Mutations in a minibinder against a DUF968 domain-containing protein

A tyrosine in a short helical stretch marks the binding site on the target, a DUF968 domain-containing protein from Hyphomicrobiales. Beside it lie a largely nonpolar helical surface and loops bearing arginine and lysine. All structures and outcomes here come from computation, not from measured binding.

Target sequence: MGFAVNRPSTAFSLSPTDRKRPAKKDADYLKWLHELPCVVTGVRPVDPAHVSYADPRYGKRERGKSEKADDRWAVPLCRAEHDKQHSMDERAYWQSVGIDPLQVALAIYGVKGDNTMAEIIIRNARQKP

Starting binder: DDDDDEEEIKEIIENIKEFLEEAKKRLKKKIKKVKDKKKKKRLRKVKKVIKKNRKKLEKAEKRFLKGKGSPEETRDDIEDILANALALLSILN

A model of the two together, with the target as the first chain:
């Protein structure tokens, strides 16, 4: 139904958006993130919080206003911090708590399914001055 | 268009190399400090993990430079390597 825009009738293949892939879903990963403590406060329960902004160091592309990031770019945040993040500019929020969320997201993804290692990663992220 | 994607992939690959080198440096420092044979043995297993990821990265890079993989395929191949490298850095603090 919403796929007509990807038909050849758009006529131009010069735009990278014509070939943009959908965000990768990983529902099992998001379910697992609920088992972890908040990356900022260490409390539970948490919800996955997707990070939208780009960082070429990690090969992360900006997701547009209408697109979600891949699930691997989610980090566990408690409700209070998740609400705070939504109430302000995303970069400004993460700067204010002194955490690089993209680095943390990838590190947690690298140990997906291993709660012990993920908790070490989260604790180490929180030890920033 | 294709040149931009190629340069982006090359940049990601170089960044992973830097992350793995930093992990190796941190590991060497931890091994020097540790007297416990059991802890030292675990750190040497981490050395094998670093080496394995370096080899996987070299293989992915070779395929890409030979034109055997699209930029998107290469990105998929190196995504796990990048995550592993950052996990190693975070654990090896």
């Amino acid at each position: 139904m919403g796929f007509a825009v990807n038909r050849p009738s758009t006529a131009f293949s010069l735009s990278p958006t014509d070939r943009k892939r959908p965000a990768k879903k990983d529902a099992d990963y998001l379910k697992w993130l609920h088992e972890l403590p908040c990356v900022v406060t260490g409390v539970r329960p948490v919800d996955p919080a997707h990070v939208s902004y780009a960082d070429p160091r990690y090969g992360k592309r900006e997701r547009g206003k209408s697109e979600k990031a891949d699930d691997r770019w989610a980090v566990p945040l408690c409700r209070a911090e998740h609400d705070k993040q939504h109430s302000m500019d995303e970069r400004a929020y993460w700067q204010s708590v002194g955490i690089d969320p993209l680095q943390v997201a990838l590190a947690i993804y690298g140990v997906k399914g291993d709660n012990t290692m993920a908790e070490i990663i989260i604790r180490n992220a929180r030890q920033k001055p | 268009d294709d040149d931009d994607d190629e340069e982006e992939i090359k940049e990601i690959i170089e960044n992973i190399k830097e992350f793995l080198e930093e992990a190796k440096k941190r590991l060497k420092k931890k091994i020097k400090k540790v007297k416990d044979k059991k802890k030292k043995k675990r750190l040497r297993k981490v050395k094998k993990v670093i080496k394995k990821n370096r080899k996987k990265l070299e293989k992915a890079e070779k395929r890409f430079l030979k034109g055997k993989g699209s930029p998107e395929e290469t990105r998929d191949d190196i995504e796990d390597i990048l995550a592993n490298a950052l996990a190693l850095l975070s654990i090896l603090n």

The 93-residue binder starts with Phe19 of helix 1 and Leu82 and Leu86 of helix 3 against target Tyr58. Each round mutates the incumbent, the best design so far. Residues belong to the binder unless assigned to the target.

Round 1 scores glutamate 8 to isoleucine, alanine 83 to serine and leucine 86 to threonine. The verdict is a large predicted loss. The binder docks differently: Ile8 trades a salt bridge with target Arg61 for packing on target Phe12, and Ser83 hydrogen-bonds to the target Tyr58 backbone. Thr86 keeps none of leucine's packing.

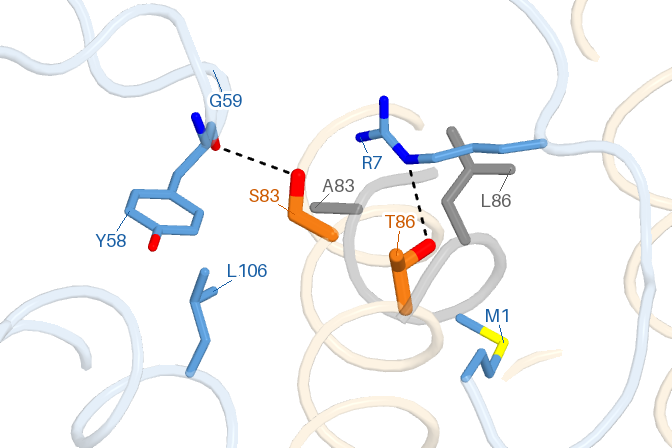
Alanine 83 to serine and leucine 86 to threonine near target Tyr58 and Leu106, with old side chains gray (overlaid on the new pose), new ones orange and target residues blue. These views use one predicted model apiece and draw its polar contacts as dashes; some don't hold up in repeat predictions, and the text doesn't count them.

Round 2, glutamate 11 to phenylalanine, leucine 82 to tyrosine and asparagine 93 to serine, gives a much worse predicted binder. Leu82 rested on target Tyr58 and Leu106, whereas Tyr82 meets target Pro8 in another pose. The ring may be too bulky for leucine's place.

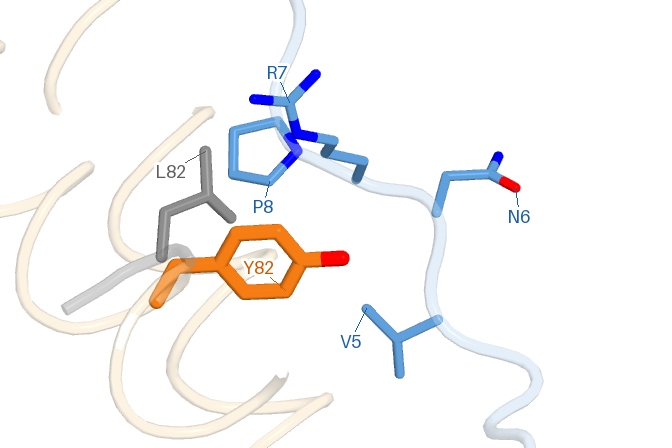
Leucine 82 to tyrosine near target Arg7 and Pro8.

In round 3, with glutamate 11 to lysine, alanine 87 to glycine and isoleucine 91 to valine, modelled recognition is far poorer. The binder sits differently, Gly87 only grazes the target, and Val91 misses target Met117. Trimming these side chains plausibly loosens the nonpolar fit.

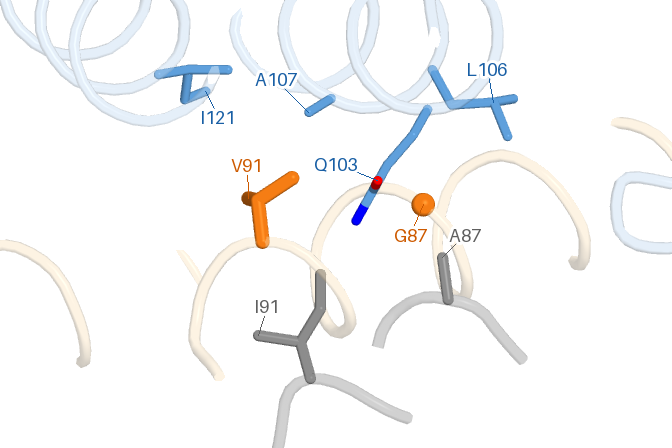
Alanine 87 to glycine and isoleucine 91 to valine near target Ala107 and Ile121.

The round 4 variant, phenylalanine 19 to glycine, valine 46 to isoleucine and glutamate 72 to aspartate, is expected to bind far worse than the incumbent. Glycine leaves no ring against target Tyr58, the shorter Asp72 loses the salt bridge to target Arg21, and the binder shifts.

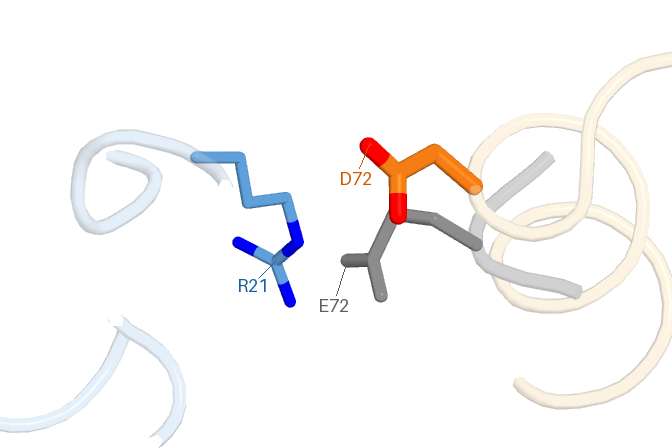
Glutamate 72 to aspartate, with target Arg21.

Round 5 scores phenylalanine 19 to glycine, alanine 83 to glutamate and serine 90 to leucine. The verdict is a predicted loss. Glu83 pairs with target Arg72 and Leu90 adds packing on target Gln103 and Ala125, but the ring contact disappears again, and the shifted binder loses salt bridges to target Arg21 and Lys24.

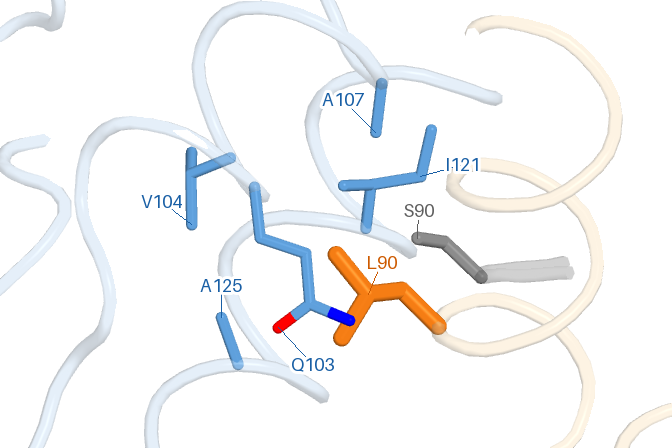
Serine 90 to leucine near target Gln103, Ile121 and Ala125.

Round 6, arginine 75 to glutamine and aspartate 76 to tyrosine, yields a much weaker predicted binder. Gln75 removes a positive charge near target Arg61, but Tyr76 cannot keep the salt bridge to target Lys24. The binder moves, and Phe19 leaves target Tyr58.

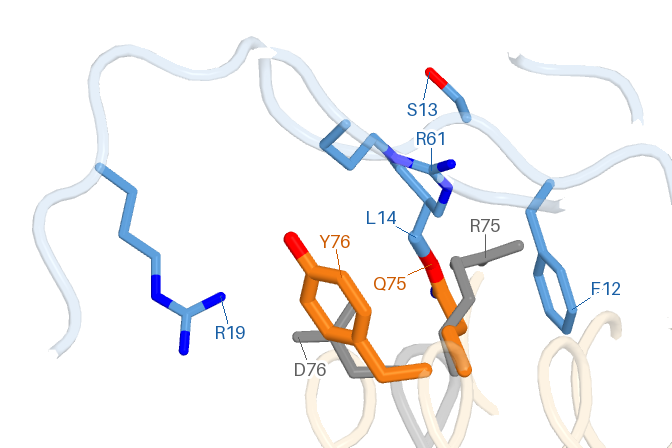
Arginine 75 to glutamine and aspartate 76 to tyrosine, with target Leu14 and Arg61.

In round 7, with arginine 75 to glutamate and isoleucine 91 to aspartate, computed recognition is far poorer. No reliable complex emerges. Ile91 lay against target Met117 and Ile121, where burying a carboxylate would probably be costly.

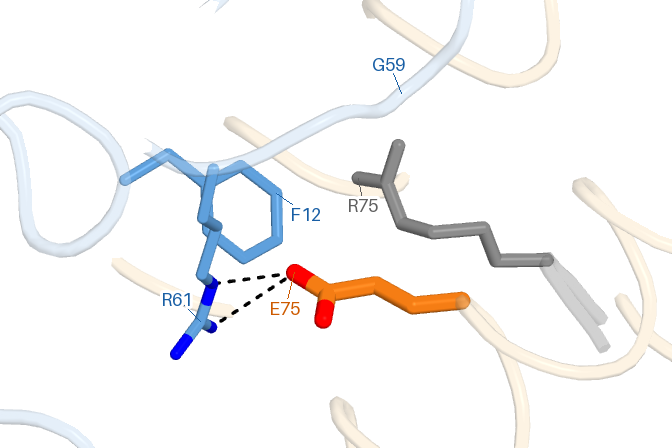
Arginine 75 to glutamate, with target Phe12, Gly59 and Arg61.

The round 8 variant, aspartate 3 to glutamate, alanine 83 to serine and serine 90 to leucine, is expected to bind better than the incumbent. Leu90 keeps serine's contact with target Ile121 and backbone hydrogen bond to target Asn124, and adds packing on target Gln103, Val104 and Ala107. Ser83 exchanges packing on target Tyr109 for a hydrogen bond to the target Leu106 backbone, while Glu3 has no lasting contact. Greater nonpolar burial may help, although no mutation is isolated. All three carry forward.

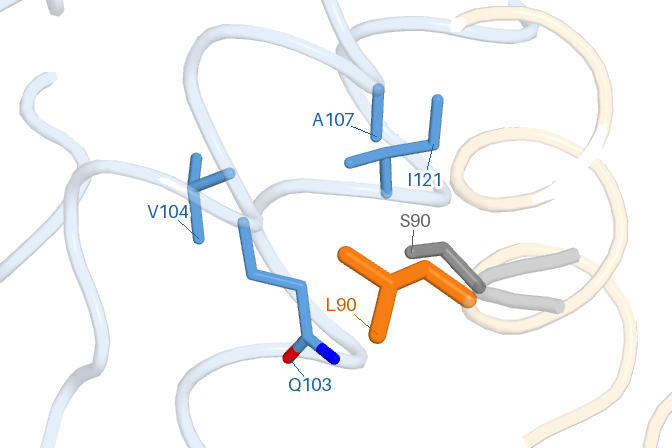
Serine 90 to leucine near target Gln103, Val104, Ala107 and Ile121.

Round 9 scores arginine 75 to methionine and asparagine 93 to aspartate. The verdict is a large predicted loss. Met75 only brushes target Tyr58. Asp93 gains a salt bridge to target Lys128, but binder Arg26 also approaches that lysine, and the repulsion may offset the pairing.

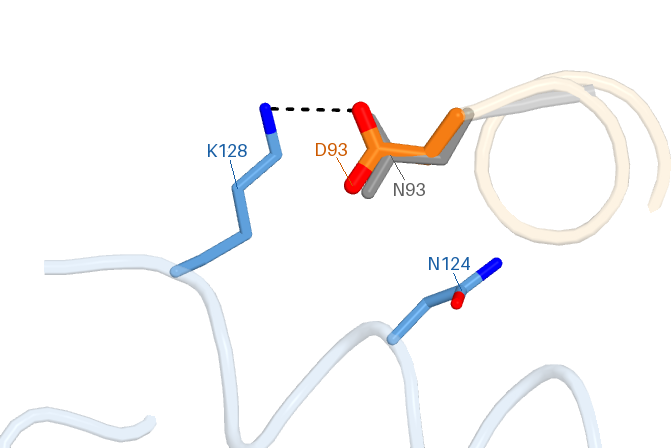
Asparagine 93 to aspartate near target Asn124 and Lys128.

Round 10, glutamate 11 to arginine and isoleucine 12 to tryptophan, gives a worse predicted binder. Arg11 finds no stable partner, while Trp12 keeps contact with target Gly59 and adds target Tyr58. These contacts do not explain the decline.

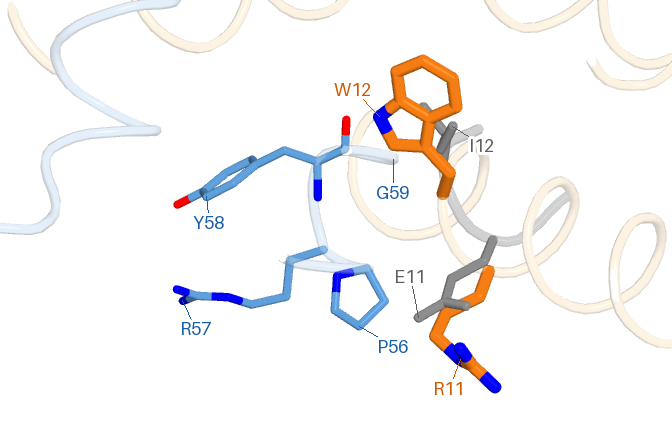
Glutamate 11 to arginine and isoleucine 12 to tryptophan near target Pro56 through Gly59.

In round 11, with phenylalanine 19 to isoleucine, serine 83 to aspartate and asparagine 84 to arginine, modelled recognition is far poorer. In a shifted pose, Asp83 swaps the hydrogen bond to target Leu106 for a salt bridge with target Arg72. Ile19 loses target Tyr58, suggesting that hydrophobicity alone cannot replace a ring.

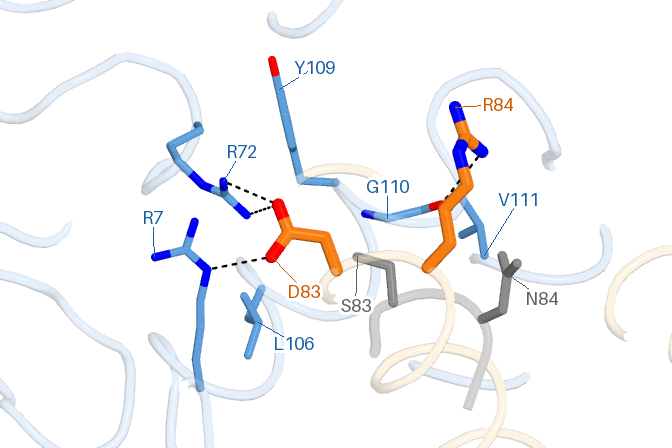
Serine 83 to aspartate and asparagine 84 to arginine near target Arg72, Leu106 and Gly110.

The round 12 variant, phenylalanine 19 to lysine, arginine 75 to leucine and aspartate 76 to glutamate, is expected to bind far worse than the incumbent. Lys19 does not hold target Tyr58, and Glu76, although still acidic, scarcely meets target Lys24. Leu90 also loses part of its packing.

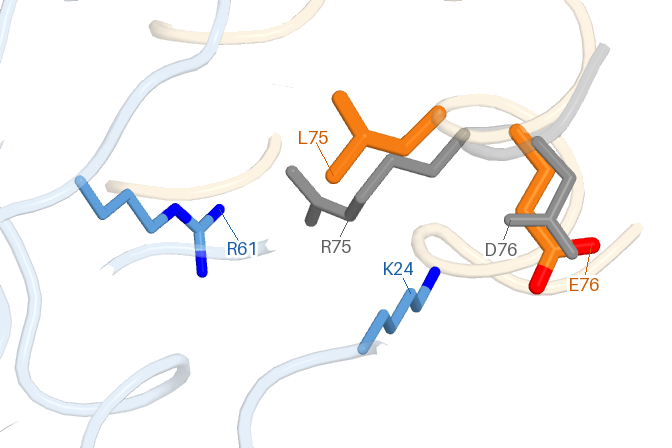
Arginine 75 to leucine and aspartate 76 to glutamate near target Lys24 and Arg61.

Round 13 scores serine 83 to aspartate and alanine 87 to aspartate. The verdict is a large predicted loss. The binder cannot be placed reliably. The old residues met the target Leu106 backbone and target Ala107, a snug, uncharged surface that probably accommodates carboxylates poorly.

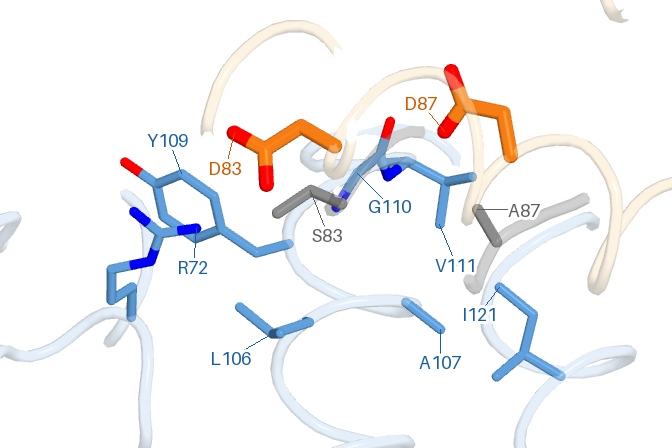
Serine 83 and alanine 87 to aspartate, overlaid on the earlier pose near target Leu106 and Ala107.

Round 14, glutamate 11 to leucine, leucine 82 to threonine and leucine 90 to glutamine, yields a much weaker predicted binder. Thr82 keeps target Leu106 but loses target Tyr58, and Gln90 gives up target Gln103, Val104 and Ala107. Both polar replacements appear to reduce nonpolar burial.

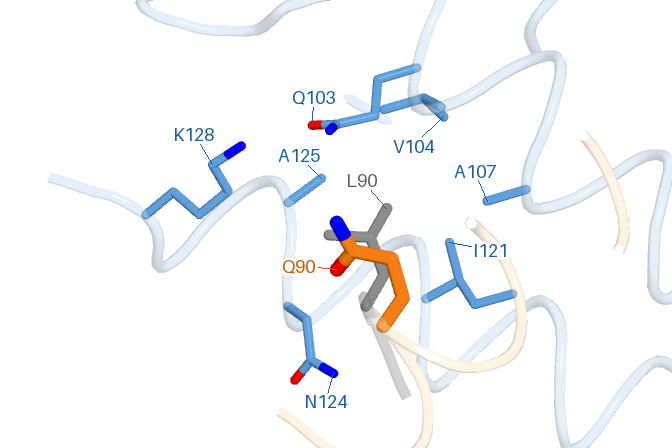
Leucine 90 to glutamine near target Ala107, Ile121 and Asn124.

In round 15, with glutamate 11 to tyrosine and phenylalanine 19 to tryptophan, computed recognition is better. Glu11 merely skimmed target Pro56, whereas Tyr11 lies against target Phe12, Pro56 and Arg57. Trp19 retains target Tyr58 and extends to target Arg57. The broad rings plausibly cover this stretch more fully, though their shares cannot be separated. Both join the incumbent.

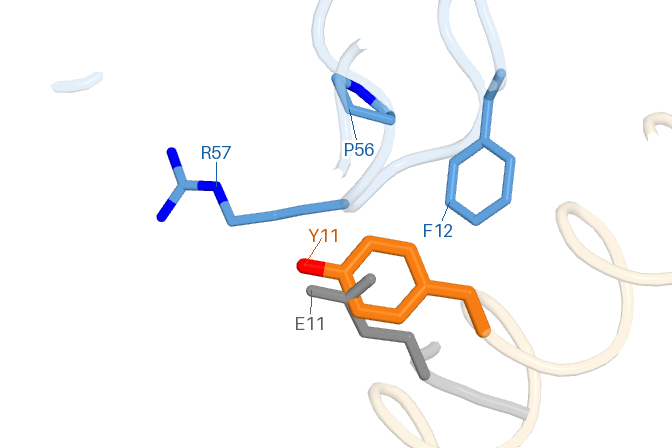
Glutamate 11 to tyrosine near target Phe12, Pro56 and Arg57.

The round 16 variant, isoleucine 12 to tryptophan, leucine 86 to serine and isoleucine 91 to leucine, is expected to bind far worse than the incumbent. Trp12 and Ser86 gain hydrogen bonds to the target backbone, and Leu91 adds target Ile120. However, Ser86 no longer reaches target Tyr58, which may outweigh those additions.

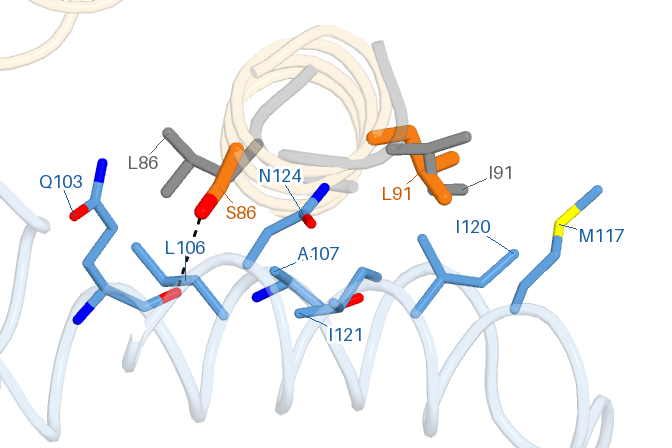
Leucine 86 to serine and isoleucine 91 to leucine near target Gln103, Leu106, Met117 and Ile120.

Round 17 scores glutamate 6 to phenylalanine, valine 46 to isoleucine and glutamate 73 to glutamine. The predicted verdict is neutral. None of these positions holds a stable target contact before or after, and the incumbent stays.

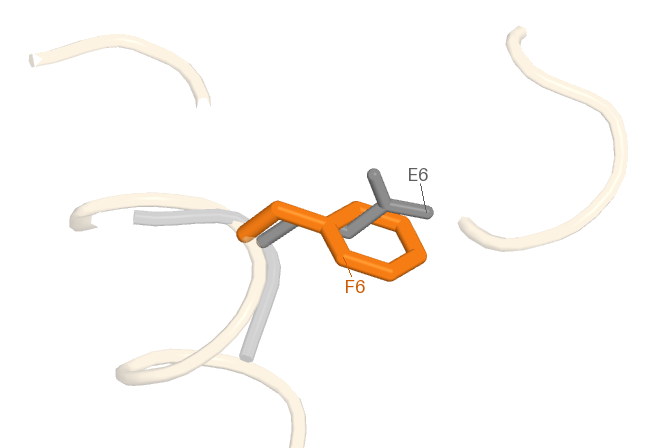
Glutamate 6 to phenylalanine, with no target residue close enough to draw.

Round 18, glutamate 8 to lysine, leucine 86 to tyrosine and leucine 90 to isoleucine, gives a much worse predicted binder. The charge reversal removes a salt bridge to target Arg61. In the shifted complex, Tyr86 loses target Tyr58 and Leu106, and Ile90 makes only glancing contact, suggesting that leucine's shape matters at both positions.

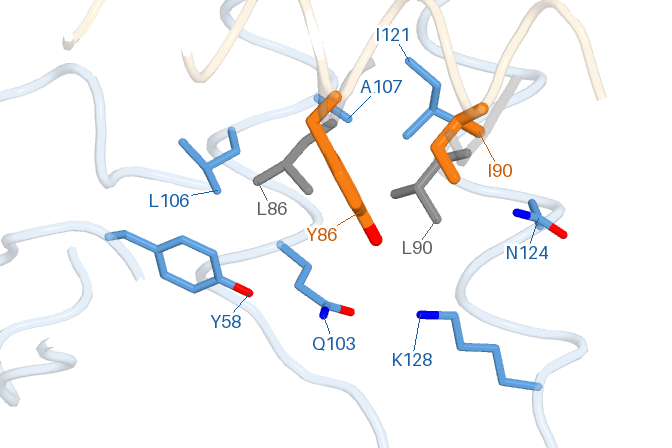
Leucine 86 to tyrosine and leucine 90 to isoleucine near target Tyr58, Gln103 and Ile121.

The overall best is the round 15 design, confidently modelled and predicted to be far better than the start. It carries aspartate 3 to glutamate, glutamate 11 to tyrosine, phenylalanine 19 to tryptophan, alanine 83 to serine and serine 90 to leucine.

Final binder: DDEDDEEEIKYIIENIKEWLEEAKKRLKKKIKKVKDKKKKKRLRKVKKVIKKNRKKLEKAEKRFLKGKGSPEETRDDIEDILSNALALLLILN

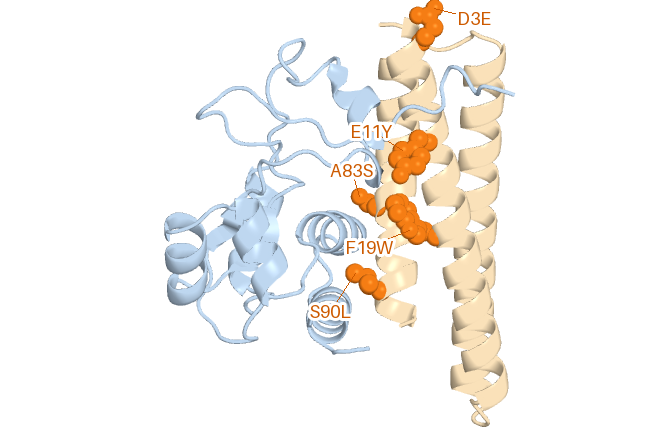
The final complex, with the target pale blue, the binder pale orange and side chains that differ from the start as orange spheres.

Because mutations come in groups, the preferences at single positions are inferences. On helix 1, the predictions favor the aromatic pair Tyr11 and Trp19 over target Pro56 through Tyr58. On helix 3, they favor leucines at 82, 86 and 90 and isoleucine at 91, covering target Tyr58, Leu106, Ala107, Met117 and Ile121, with small, uncharged Ser83 and Ala87 between them. Acidic Glu8, Asp76 and Glu79 complement target Arg61, Lys24 and Arg72.

The predictions disfavor removing the ring at 19, putting tryptophan at 12, placing acids at 83, 87 or 91, and replacing the interface leucines, even when a new polar bond forms. They also favor keeping Arg75: despite its closeness to target Arg61, every variant that replaces it is predicted to bind much worse.